Q: What are the target and the starting design, and how do they sit together?

A: The target is replication factor A protein 3 from an alga of the Closterium peracerosum-strigosum-littorale complex: MDLSDPSPMVNGEQMRRFVGRKIRTVLRVVRVDPGVITAQTCDNATVTVRAVARSPWDDSQFVEVIGVPENDTTIREESSTAFGNNFDQGNYNQLCTLVHGEFHSLFLPS

The starting design is a 65-residue minibinder: SRDEKIEELIDEFLKAYGGKISKEEFLEMIAEITGLSIEEVKEAFKNYAKKKPKNLPEDWIKELQ

Predicted complex (target, then binder):
């Protein structure tokens, strides 16, 4: 992974503005099929992940994906990390909203 | 104040990412979000850790020393 290549965190609504650009988001796994993961974003949108491997998708309820959205509902995975079975998606959505709203404007003005 | 907003961001980030990623990845994400240098982020994190050490993974506290 190239750490100099940004991967902003997004919820499902925000992801629409990042089609073609690397993002990160934490997803709740719904179904694992060969090469295809069905999951839900922290704001309850259903997405499909084109996965590189079955792990960690097949043994973790929540997975952070870093990848490139190909459209509003499909992400091509570059990497993924298991977040386990205990994760607060509501808190994550609040964080996404904070990052793209209040914090963006606060650090631009002096 | 800006310091209070940075601490709020760290606090919320810890709720989502604490114990899930390395300290280095955590600090890099904060730097990306805020536009601050990594050195500025490390300083803000140390100040946060002094105020709320219980919110940190134990291995991250050891790395600060």
């Amino acid at each position: 992974m190239d750490l100099s290549d940004p991967s902003p965190m997004v919820n499902g609504e925000q992801m629409r503005r990042f089609v073609g650009r690397k993002i990160r988001t934490v997803l709740r796994v719904v179904r694992v099929d060969p090469g295809v993961i069905t999951a839900q974003t922290c704001d309850n949108a259903t997405v499909t992940v084109r996965a590189v491997a079955r792990s960690p998708w097949d043994d973790s309820q929540f997975v952070e994906v870093i990848g490139v959205p190909e459209n509003d509902t499909t992400i091509r995975e570059e990497s993924s990390t298991a977040f386990g079975n205990n994760f607060d998606q509501g808190n994550y959505n609040q964080l996404c909203t904070l990052v793209h709203g209040e914090f963006h404007s606060l650090f631009l003005p002096s | 104040s800006r310091d209070e907003k940075i601490e709020e961001l760290i606090d919320e980030f810890l709720k989502a990412y604490g114990g899930k990623i390395s300290k280095e990845e955590f600090l890099e994400m904060i730097a990306e979000i805020t536009g601050l240098s990594i050195e500025e982020v490390k300083e803000a994190f140390k100040n946060y850790a002094k105020k709320k050490p219980k919110n940190l993974p134990e291995d991250w506290i050891k790395e600060l020393q």

Binder helix 1 lies along the target's helical residues N91, L95, L98 and F103. Binder helix 2 touches target S7, R24, V99 and F107. All structures and binding effects here, however plausible, are computed rather than measured.

Q: The first step pairs M29L with I61L. Is this variant predicted to bind less well than the start?

A: No, it is predicted to bind better. Binder position 29, in helix 2, rests against target R24 as either methionine or leucine, while position 61, in helix 4, has no lasting target contact. Binder I33 picks up target P8, and binder F13 loses target M9. Neither mutation can be credited alone, and both enter the working design.

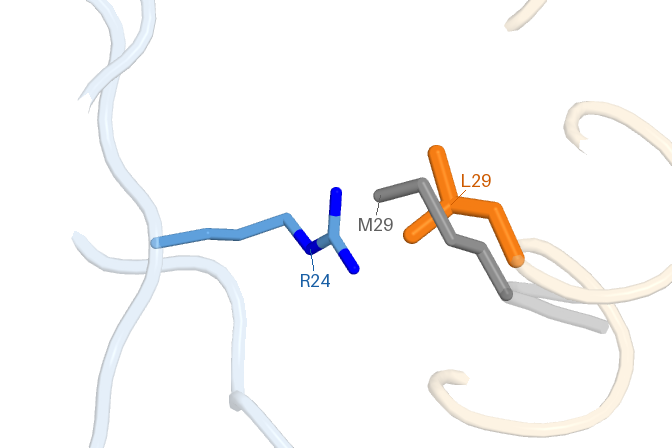
M29L beside target R24, with the old side chain in gray, the new one in orange and the target in blue. Throughout, dashed lines are the polar contacts of just the one model drawn; some don't hold up in repeat predictions, and the text doesn't count them.

Q: In which direction does F13I push predicted binding?

A: Sharply upward. In helix 1, the phenylalanine touched target L95 and V99, whereas isoleucine touches only L95. Binder A16 gains target N91 and L95, although binder Y17 loses its hydrogen bond to target Y92. The smaller hydrophobic side chain probably lets the helix settle more snugly. F13I joins the working design.

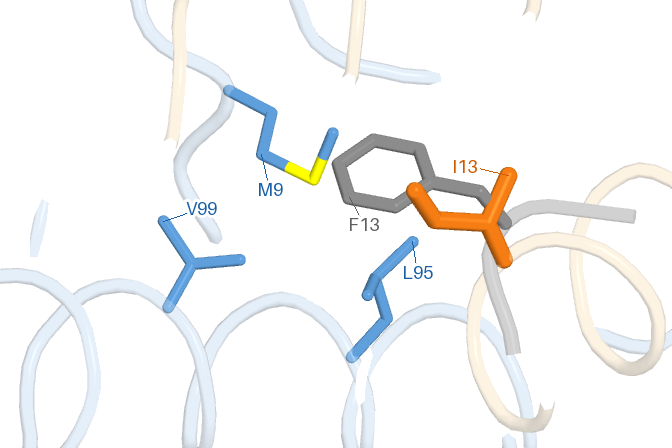
F13I with target M9, L95 and V99.

Q: Imagine the working design with only E12L added. How would its modelled affinity compare?

A: It would be roughly unchanged. This helix 1 glutamate lies against target L98. Leucine keeps that contact and adds target Q94 and L95, plus a backbone hydrogen bond to target N91. However, binder K5 loses its salt bridge to target E102, so gains and losses may cancel. E12 stays.

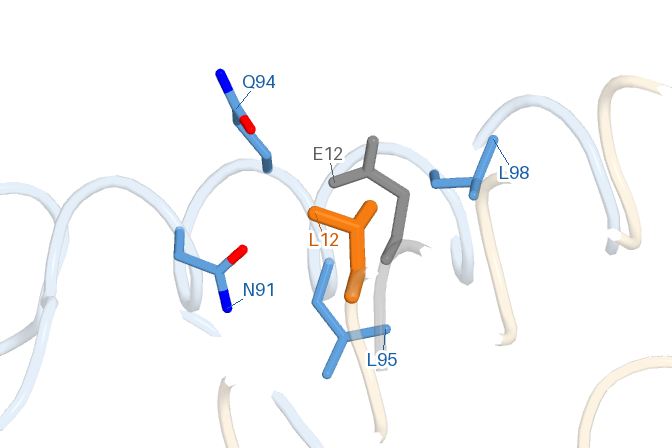
E12L with target N91, Q94, L95 and L98.

Q: Does E12D reduce predicted binding?

A: Yes, greatly. Aspartate keeps the charge but is one carbon shorter, and it meets target N91 instead of L98. Binder E8 also loses target L98, and binder K5 loses its salt bridge and its contact with target F103. Since glutamate and leucine both serve, covering L98 seems to matter more here than charge. The mutation is dropped.

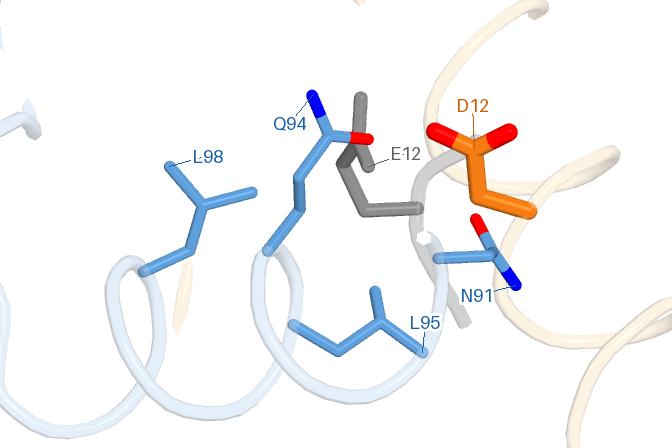
E12D with target N91, Q94, L95 and L98.

Q: A colleague expects Y48F to bind more poorly than the working design. Do the predictions agree?

A: Yes, they have it binding far more poorly. Neither residue at this helix 3 position has a stable contact with the target, so the interface offers no explanation. The tyrosine hydroxyl might support the binder's own fold, but that is a guess. Y48 is retained.

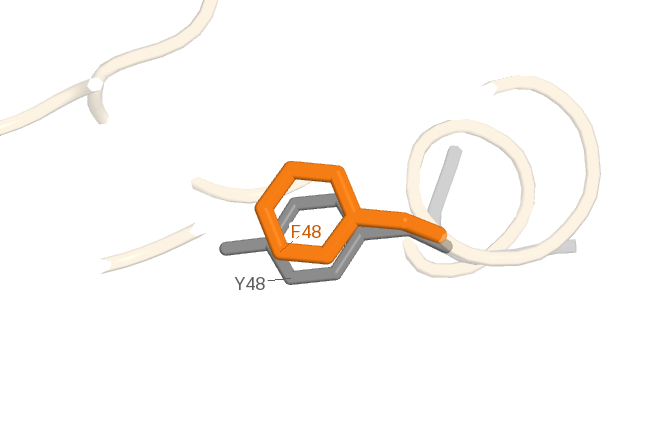
Y48F, with no target residue near enough to be drawn.

Q: Is the E32D variant predicted to bind less well than the working design?

A: Yes, less well. From helix 2, E32 touches target M1 and P6, hydrogen-bonds to the backbone of target S7 and forms a salt bridge with target R24. Aspartate keeps only the salt bridge, and binder E28 lets go of target M1. The charge alone appears insufficient without glutamate's reach, so E32 stays.

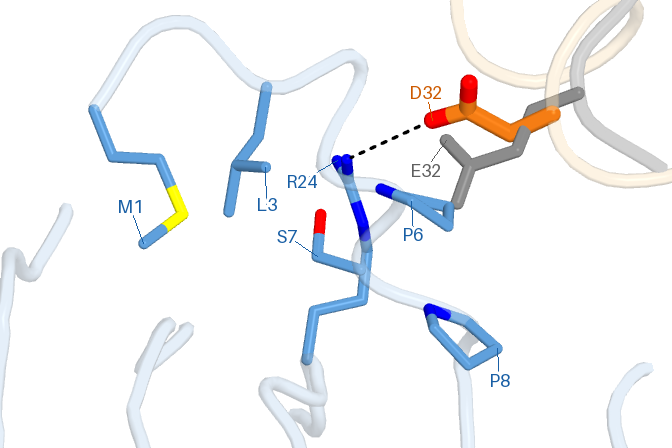
E32D with target M1, L3, P6, S7, P8 and R24.

Q: Which way does I13Y move predicted binding?

A: Steeply downward. Tyrosine keeps target L95 and adds M9, but the binder shifts on the target, and binder E8 and E12 both come off target L98. Together with the earlier phenylalanine, this suggests that an aromatic ring is too bulky here. Isoleucine remains.

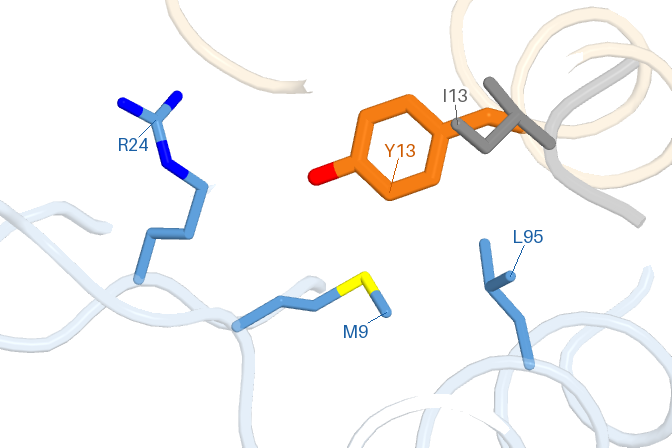
I13Y with target M9, R24 and L95.

Q: Suppose the only change is E32Y. How would the computed affinity compare?

A: It would be much lower. The ring lies against target P6 and P8, but the links to target M1, S7 and R24 are gone, and binder E28 loses target M1 too. Packing on prolines apparently cannot replace the carboxylate's polar bonds. The working design is unchanged.

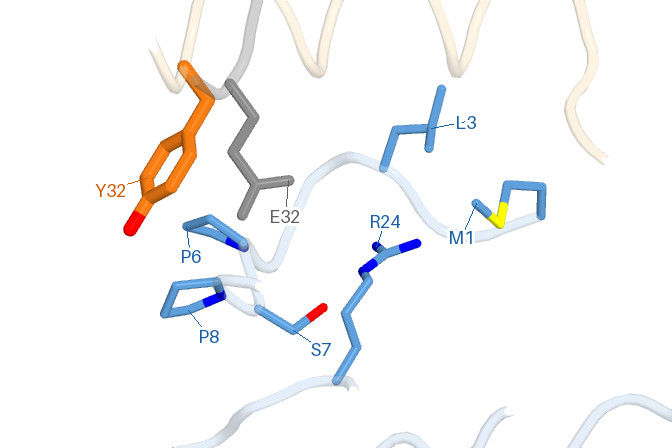
E32Y with target M1, L3, P6, S7, P8 and R24.

Q: Do E12R and E28L together reduce predicted binding?

A: Yes, by a wide margin. Arginine only grazes target N91, Q94, L95 and L98, and binder A16 loses target N91 and Y92. In helix 2, L28 touches target M1 and L3 but gives up glutamate's hydrogen bond to the M1 backbone. Looser seating of helix 1 is a plausible cause, though this step cannot separate the two mutations. Neither is kept.

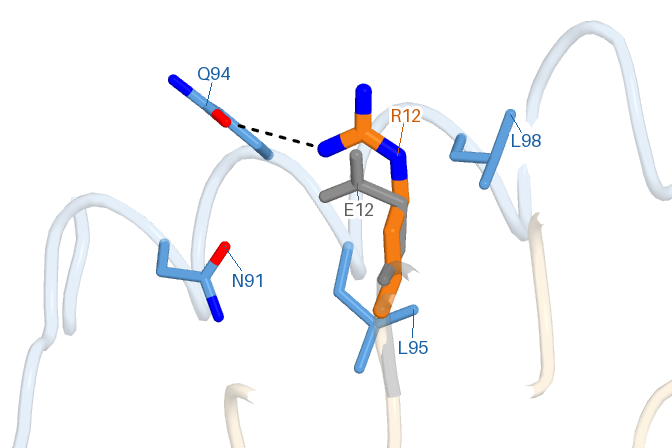
E12R with target N91, Q94, L95 and L98.

Q: My colleague thinks E32V binds more poorly than the working design. Is that the prediction?

A: Yes, it is predicted to bind more poorly. Valine preserves the contacts with target M1 and P6 but cannot bond to target S7 or R24. Aspartate kept the charge without the packing, and valine does the reverse. Each falls short, which suggests that glutamate contributes both, and it stays.

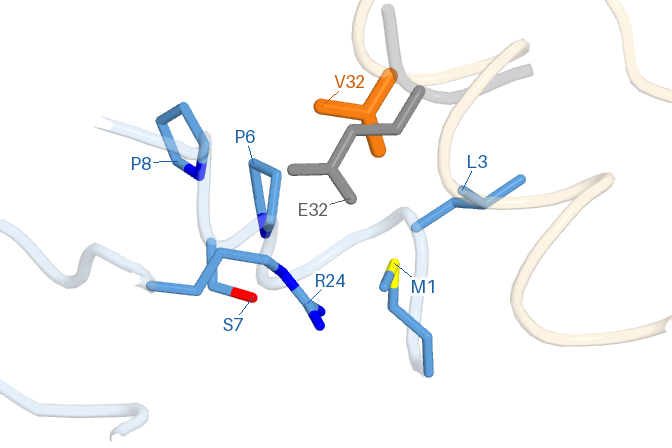
E32V with target M1, L3, P6, S7, P8 and R24.

Q: Is a variant with both E32Y and G35W expected to bind less well than the working design?

A: Yes, far less well. Y32 spreads over target M1, L3, P6 and P8, again without the polar bonds. W35, in the loop after helix 2, reaches target P109, which glycine did not, while binder K20 loses target F87. E32Y alone already caused a large predicted loss, and the tryptophan does not rescue it. Both are discarded.

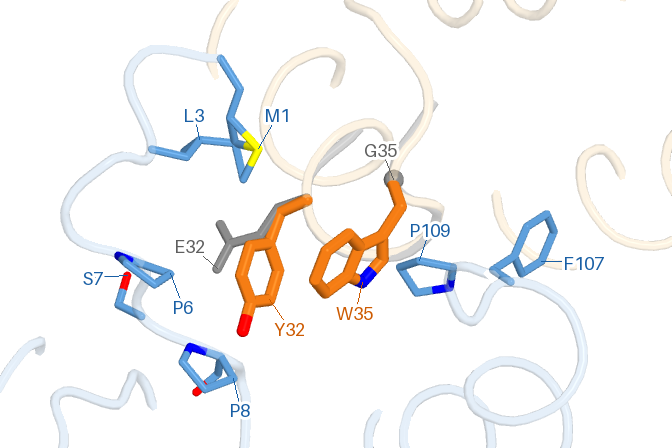
E32Y and G35W with target M1, L3, P6, S7, P8, F107 and P109.

Q: In which direction does A16L push modelled binding?

A: Strongly downward. This helix 1 alanine nestles against target N91, Y92 and L95. Leucine keeps those and adds target F87, but binder I13 loses target L95 and binder E12 loses target L98. The larger side chain probably props the helix away from the surface. A16 stays.

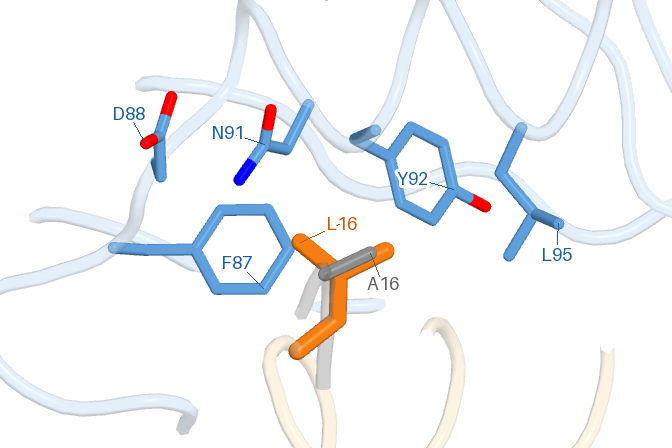
A16L with target F87, D88, N91, Y92 and L95.

Q: Picture the working design with E28I alone. How would its predicted affinity compare?

A: It would be comparable. Isoleucine trades the hydrogen bond to the backbone of target M1 for contact with target L3, while still touching M1. That looks like an even exchange, and it hints that R12 was the trouble in the earlier pair, although leucine at 28 remains untested alone. E28 is retained.

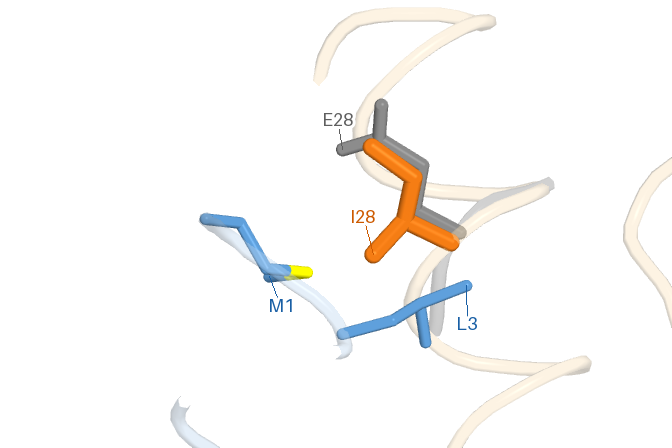
E28I with target M1 and L3.

Q: Does E8K reduce predicted binding?

A: No, it increases it. In helix 1, E8 touched target L98 but sat near the like charge of target E102. Lysine keeps the L98 contact and removes that repulsion, which likely explains the gain. It forms no new salt bridge, and binder K5 actually loses its own with E102, along with its contact to target L106. E8K enters the working design.

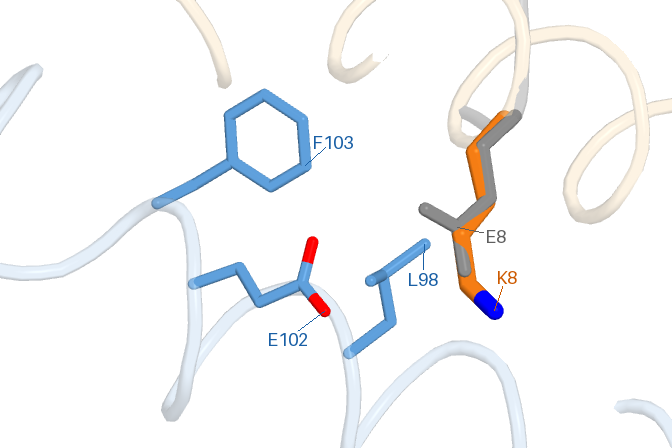
E8K with target L98, E102 and F103.

Q: My colleague expects E32K to weaken binding relative to the new working design. Do the predictions bear that out?

A: Yes, the predicted loss is large. Lysine puts a positive charge beside target R24, turning attraction into repulsion, and loses target M1, P6 and S7. Binder E28 also loses its hydrogen bond to target M1, and binder L29 no longer touches that residue. Glutamate stays.

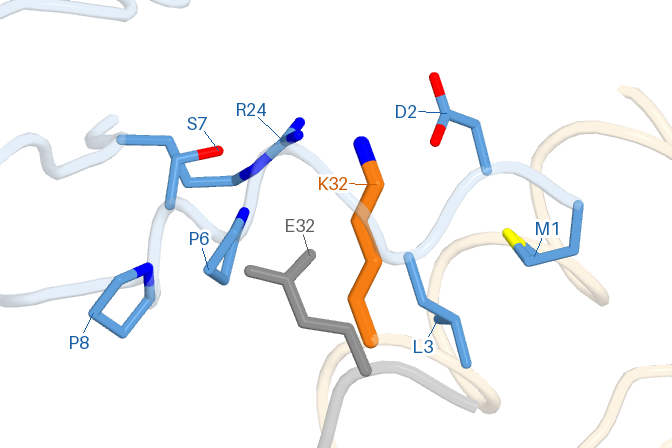
E32K with target M1, D2, L3, P6, S7, P8 and R24.

Q: Is the G35D variant predicted to bind less well than the working design?

A: No, about as well. Aspartate gives this loop position a contact with target L106 that glycine lacked, but a charged group probably gains little against a leucine. G35 remains.

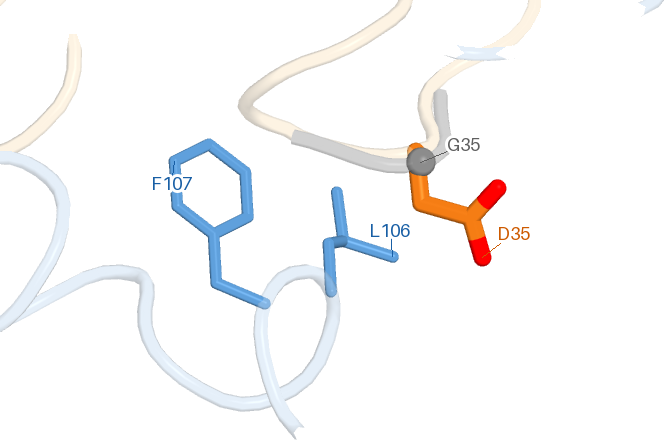
G35D with target L106 and F107.

Q: Which design comes out best overall?

A: The one carrying E8K, F13I, M29L and I61L. It is predicted to bind far better than the start, and its interface is modelled with confidence: SRDEKIEKLIDEILKAYGGKISKEEFLELIAEITGLSIEEVKEAFKNYAKKKPKNLPEDWLKELQ

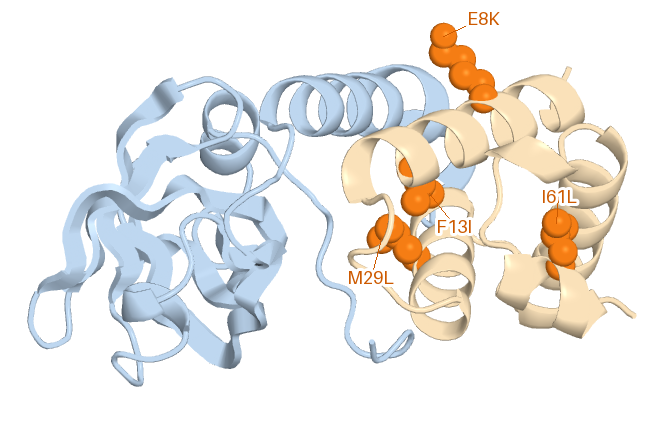
The final complex, with the target in pale blue, the binder in pale orange and the side chains that differ from the start as orange spheres.

Q: What does this target want from a binder?

A: The predictions favor a helix 1 seated closely against target L95 and L98. That means a compact hydrophobic residue such as isoleucine at binder position 13, a small alanine at 16, and glutamate or leucine at 12 to cover L98. At position 8, near target E102, they prefer lysine to glutamate.

On helix 2 they favor glutamate at 32, which combines packing with bonds to target S7 and R24, while binder positions 28 and 35 show some tolerance. Binder L9 and I33 against target F103, Y17 bonded to target E64, and K20 bonded to the backbone of target F83 and N86 also form part of the interface, though none is varied here.

They disfavor aromatic rings at 13, extra bulk at 16, aspartate at 12, every replacement tried at 32, and removing the hydroxyl of binder Y48, even though it lies outside the interface. Touching more target residues is no reliable gain, especially when neighboring binder residues lose their hold.